User: A tryptophan sits in a loop of uroporphyrin-III C-methyltransferase, in a site bordered by lysines and arginines. What makes a minibinder suit that surface?

The target sequence is MPNIELKRIYEEPQKTDGFRILVDKLWPRGIKKEDAAIDLWLKEIAPSDALRKWFDHDAQKWADFQKRYANELEEKNDLLDKIKEKAKEQKVTLLFASKETEHNNAVALLNILHHRTQ

The starting binder is SKEEIIAEIEEEKDYMYEVAMAYYEAAAEAEEAGDTELSAYLEDKYMEVNGELWDVYYLLEELESQ

Folding the sequences together gives this model.
Amino acid sequence: MPNIELKRIYEEPQKTDGFRILVDKLWPRGIKKEDAAIDLWLKEIAPSDALRKWFDHDAQKWADFQKRYANELEEKNDLLDKIKEKAKEQKVTLLFASKETEHNNAVALLNILHHRTQ
Amino acid sequence: SKEEIIAEIEEEKDYMYEVAMAYYEAAAEAEEAGDTELSAYLEDKYMEVNGELWDVYYLLEELESQ
Repeated sequence: MPNIELKRIYEEPQKTDGFRILVDKLWPRGIKKEDAAIDLWLKEIAPSDALRKWFDHDAQKWADFQKRYANELEEKNDLLDKIKEKAKEQKVTLLFASKETEHNNAVALLNILHHRTQ
Repeated sequence: SKEEIIAEIEEEKDYMYEVAMAYYEAAAEAEEAGDTELSAYLEDKYMEVNGELWDVYYLLEELESQ
């Protein structure tokens, strides 16, 4: 999906980010709302606390995490559609706080969005 | 027991999340209404509760990793 990118929220906001969506349940520590430059906080799309704790960024659980997260999102197609429709209009950047940049909820969400656009 | 203590902290965490969200929403409403002094106060309260909420998340991670 070339019109949707990922970025850590702690990186400097850029105009080239397009529409900025925070996809974490918890607001990033230490960032004021006015400094975050977030267009939409889509906290309802985040994985459940139980799933997040089970996963604990364990790379061996990555494939299973993505399956479980996709299952949680089966009831949230309206939120997925909101992201996809915005991406048709302009670039979308999904924001996340985790220091783990390869195996996190935002990466999983992007993969799920790609799968469903097949 | 440890499990009972963790469950109590989890319940407090959920409550703190709701309190943080209430401050977040109220600050947004005050800003929309043009009450910038109230909005700034509510945002300060939000940041305080949100910081405490992160501390509780870290505590739970530490307790559950033992």

Advisor: Every structure and binding outcome here is predicted, not measured. The binder lays two helices across the site. Its Tyr24 and Tyr46 rest against that tryptophan, target Trp27, while its Asn50 and Trp54 hydrogen-bond to the Trp27 backbone. This binder is the initial reference.

User: What do the binder swaps Lys13Arg, Ala28Ser and Glu64Arg do?

Advisor: Predicted binding is about the same, so the reference stays. Ser28 gains a hydrogen bond to target Lys33, but the salt bridges from position 13 to target Asp49 and from 64 to target Lys53 disappear, and Arg64 puts like charges together. Gain and losses may offset each other.

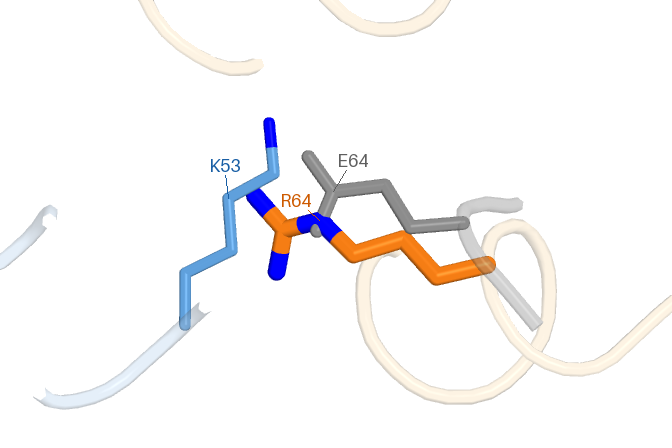
Glu64Arg is shown beside target Lys53, with the old side chain gray, the new one orange and the target blue. Only one of the repeated predictions is pictured each time, with dashes for its possible hydrogen bonds; the description keeps to bonds found in a majority of the models.

User: And Glu10Thr, Lys13Ser and Glu64Gln?

Advisor: The calculation strongly disfavors this design and finds no reliable placement. Binder Glu10 and Glu64 pair with target Lys53, and binder Lys13 with target Asp49. Neutralizing all three plausibly removes too much attraction.

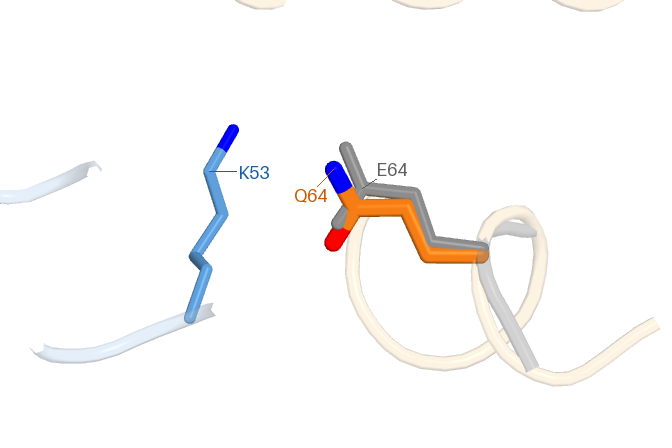
Glu64Gln is overlaid on the reference pose near target Lys53.

User: What about Tyr46Glu, Asp55Tyr and Glu64Leu?

Advisor: This is a much poorer predicted binder, with an uncertain pose. The swaps remove a ring from beside target Trp27 and the acids that pair with target Arg29 and Lys53. Their effects cannot be separated.

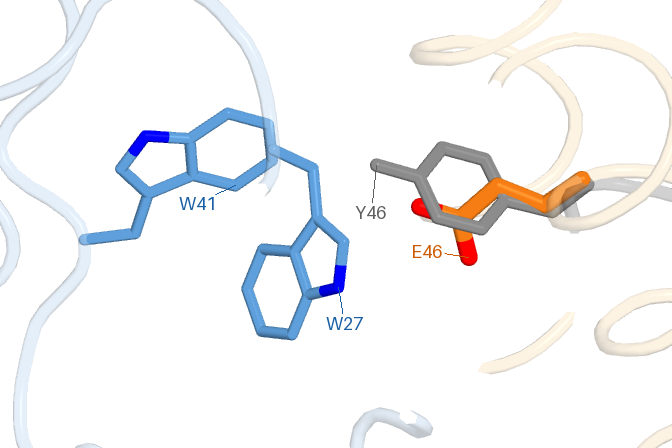
Tyr46Glu is overlaid on the reference pose near target Trp27 and Trp41.

User: How do Thr36Lys, Met47Tyr and Trp54His fare?

Advisor: The design is expected to be a far weaker binder, and its position is unresolved. In the reference, Thr36 has no lasting contact, Met47 lies along target Gly30, Ile31 and Lys32, and Trp54 covers target Leu26, Pro28 and Arg29. Reshaping two loop contacts together may spoil the fit.

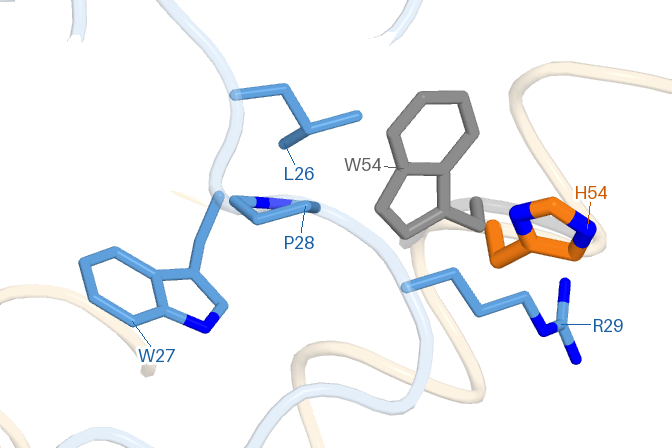
Trp54His is overlaid on the reference pose by target Leu26, Trp27, Pro28 and Arg29.

User: What happens with Ala28Gln and Glu64Ser?

Advisor: The calculation has no real preference, and the reference stays. Position 28 only grazes target Lys33 either way. Ser64 gives up the salt bridge to target Lys53, which suggests that this pairing is dispensable.

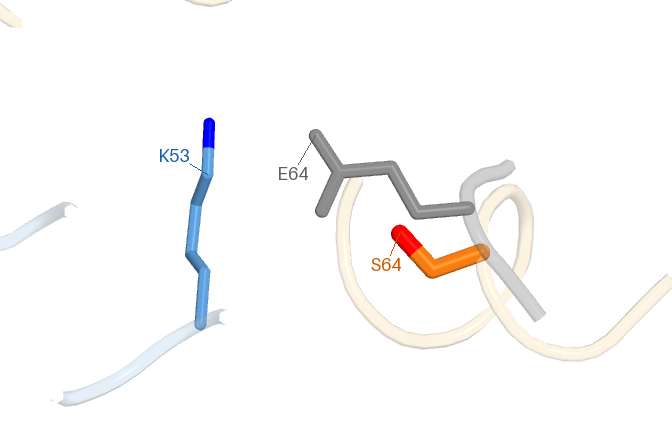
Glu64Ser is shown near target Lys53.

User: And Tyr24Phe with Trp54His?

Advisor: This design is strongly favored by the calculation and becomes the reference, carrying both swaps forward. Phe24 sheds a hydroxyl but still nestles against target Trp27, Lys33 and Trp41, perhaps suiting that aromatic patch better. The smaller His54 loses target Pro28 while keeping the Leu26 and Arg29 contacts and the bond to the Trp27 backbone.

Elsewhere, binder Tyr57 reaches target Asp49, and binder Glu61 trades repulsion with target Asp56 for a salt bridge to target Arg52. Neither swap can take sole credit, though histidine at 54 is evidently workable in this company.

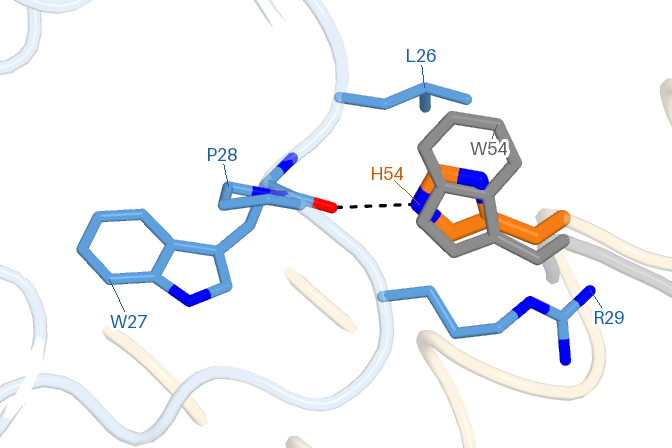
Trp54His is shown with target Leu26, Trp27, Pro28 and Arg29.

User: What do Met21Asn and Glu64Lys do?

Advisor: They give a poorer predicted binder and are dropped. Met21 leans on target Trp41 and Lys43, which the shorter Asn21 hardly reaches, and Lys64 forfeits the salt bridge to target Lys53. Either loss could contribute.

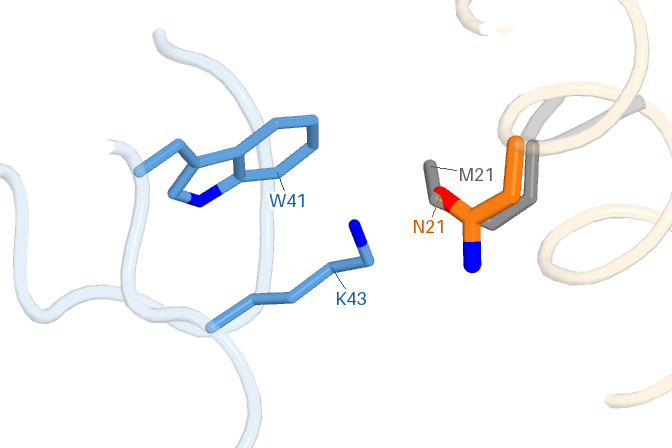
Met21Asn is shown with target Trp41 and Lys43.

User: How about Lys13Val and Tyr17Arg?

Advisor: Much weaker binding is expected, with no dependable pose. Valine cannot replace the salt bridge to target Asp49. Binder Tyr17 rests on target Lys25 and Leu26 and bonds to the Lys25 backbone, so arginine may both lose that fit and repel the lysine.

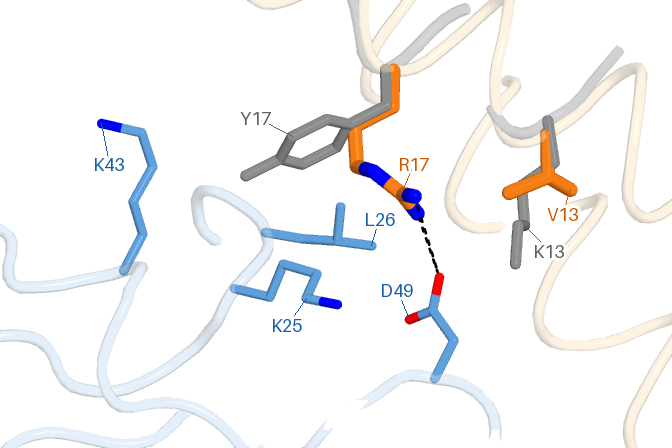
Tyr17Arg and Lys13Val are shown with target Lys25, Leu26, Lys43 and Asp49.

User: And Glu43Gly, Met47Val and Leu53Pro?

Advisor: The calculation heavily disfavors them and cannot settle on a complex. The original residues bond to the backbone of target Lys33, line the loop at Gly30 to Lys32, and touch target Leu26, respectively. Glycine and especially proline may also destabilize the second helix.

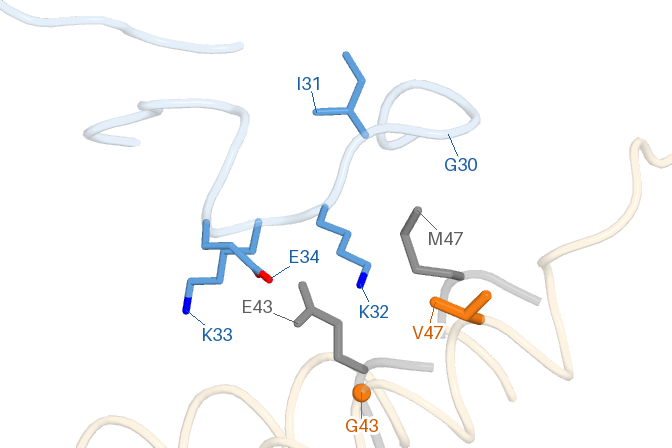
Met47Val and Glu43Gly are overlaid on the reference pose along target Gly30 through Glu34.

User: What comes of Phe24Tyr, Asp55Glu and Tyr57Glu?

Advisor: The result is a far poorer predicted binder whose placement is unclear. It restores the hydroxyl at 24, lengthens the acid paired with target Arg29, and removes a ring that contacts target Leu26, Asp49 and Arg52. Glu57 might also repel that aspartate.

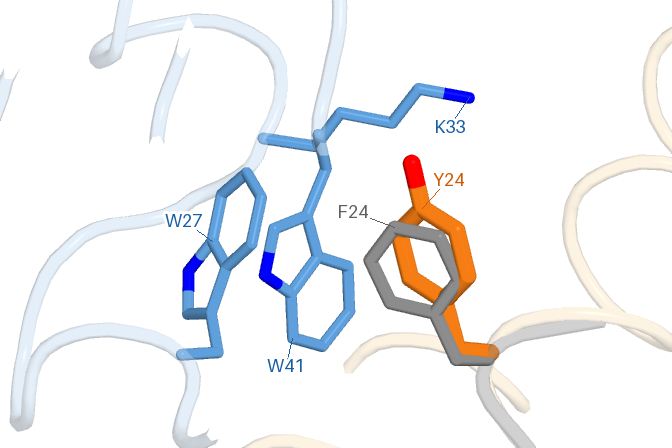
Phe24Tyr is overlaid on the reference pose among target Trp27, Lys33 and Trp41.

User: What about Lys13Ile and Asn50Leu?

Advisor: This design is expected to bind far more weakly, and no trustworthy pose emerges. Hydrocarbon side chains can supply neither the salt bridge to target Asp49 nor the hydrogen bond to the backbone of target Trp27.

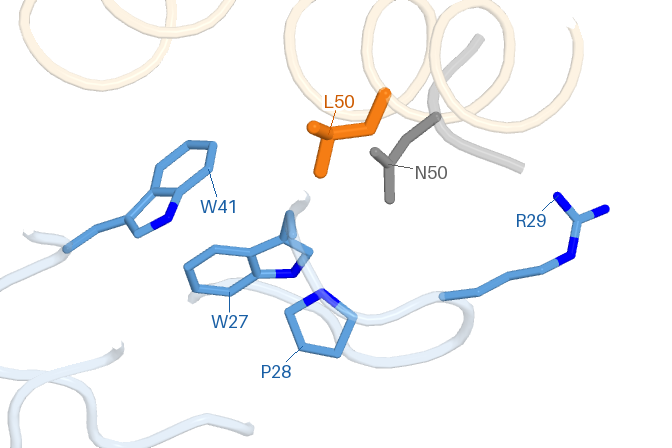
Asn50Leu is shown with target Trp27, Pro28, Arg29 and Trp41.

User: And Asn50Trp with Asp55Val?

Advisor: The pair is strongly disfavored by the calculation, leaving the new contacts unknown. A bulky ring may crowd the loop where Asn50 bonds, and valine cannot pair with target Arg29 as Asp55 does.

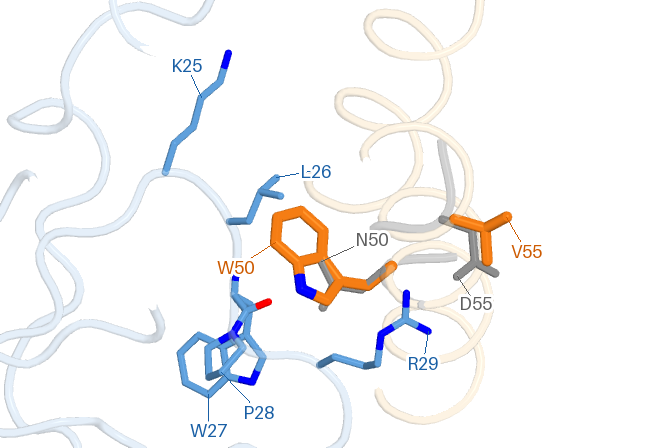
Asn50Trp and Asp55Val are overlaid on the reference pose along target Lys25 through Arg29.

User: How do Met21Asn, Asn50Arg and Glu64Met fare?

Advisor: They make a much poorer predicted binder with no settled orientation. Contacts with target Trp41, Lys43 and Lys53 are at stake, as is the Trp27 backbone bond. Arg50 would also bring a long cation to an already positive loop.

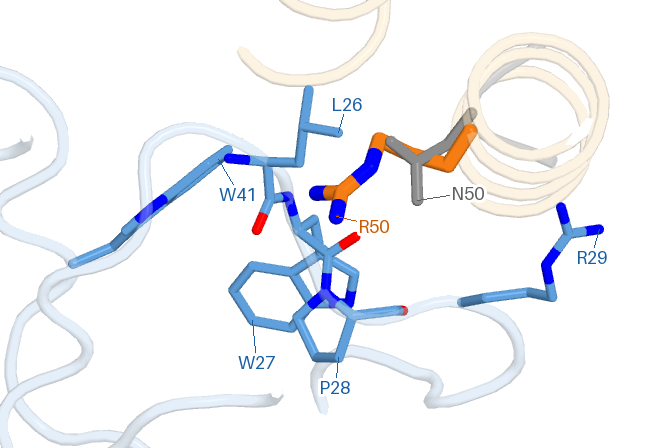
Asn50Arg is overlaid on the reference pose near target Leu26 through Arg29 and Trp41.

User: What about Met21Asn, Glu31Lys and Tyr46Phe?

Advisor: This design is expected to be a much stronger binder, and all three swaps enter the reference. Phe46 touches both target Trp27 and Trp41, where tyrosine touches only Trp27. Asn21 keeps target Lys43 but loses Trp41, and position 31 loses a faint contact with target Lys33. Better aromatic packing is a plausible cause, although no design isolates Phe46.

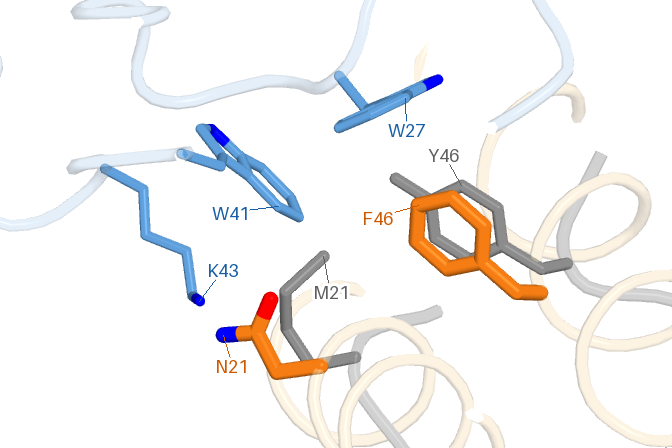
Met21Asn and Tyr46Phe are shown with target Trp27, Trp41 and Lys43.

User: And Glu8Ala, Asn50Arg and Glu64Met?

Advisor: The calculation sharply disfavors this design and cannot place it reliably. Glu8 has no persistent target contact, and Glu64's bridge to target Lys53 appears expendable in earlier designs. Suspicion therefore falls on replacing Asn50, which now both touches and bonds to target Trp27.

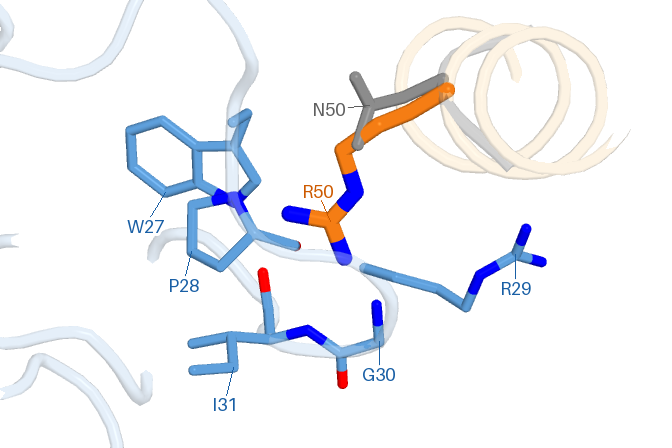
Asn50Arg is overlaid on the reference pose along target Trp27 through Ile31.

User: What do Met47Tyr and Ser65Asp do?

Advisor: Predicted binding is essentially unchanged, so neither is kept. Tyr47 retains target Lys32 and exchanges the Gly30 and Ile31 contacts for a hydrogen bond to the Lys33 backbone, perhaps an even trade. Neither residue at 65 engages the target steadily.

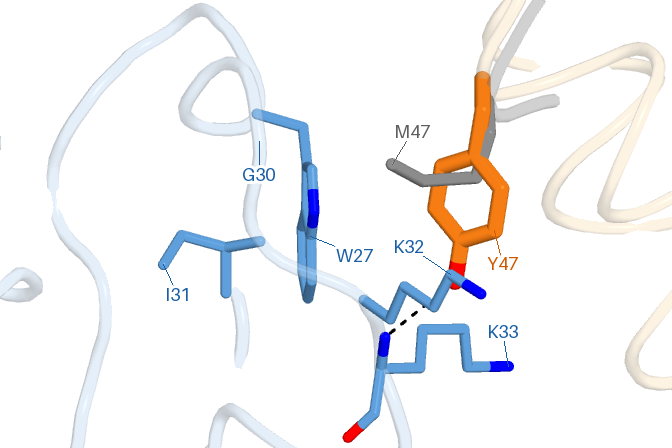
Met47Tyr is shown with target Trp27 and Gly30 through Lys33.

User: Which design comes out best overall?

Advisor: The one carrying Met21Asn, Tyr24Phe, Glu31Lys, Tyr46Phe and Trp54His is a far better predicted binder than the start, with a confidently modelled interface.

Its sequence is SKEEIIAEIEEEKDYMYEVANAYFEAAAEAKEAGDTELSAYLEDKFMEVNGELHDVYYLLEELESQ

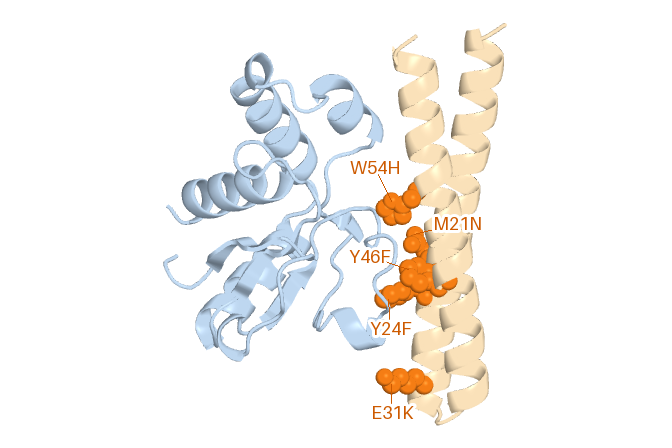
The whole final complex shows the target in pale blue and the binder in pale orange, with side chains changed from the start as orange spheres.

User: So what does this target want from a binder?

Advisor: The predictions favor phenylalanines at binder positions 24 and 46 against target Trp27 and Trp41, with compact hydrogen-bonding side chains, Asn50 and His54, at the Trp27 backbone. Binder Tyr17, Leu53 and Tyr57 cover target Leu26, while position 47 can take methionine or, in the final setting, tyrosine. Around this core, they favor complementary charges: binder Lys13 for target Asp49, and acids at 55, 61 and 10 for target Arg29, Arg52 and Lys53. Positions 28 and 64 appear more tolerant.

They argue against replacing Asn50 with leucine, tryptophan or arginine, putting charges in place of the rings at 17, 46 or 57, stripping salt bridges wholesale, or introducing helix breakers. Because the swaps come in groups, each single-position preference remains an inference.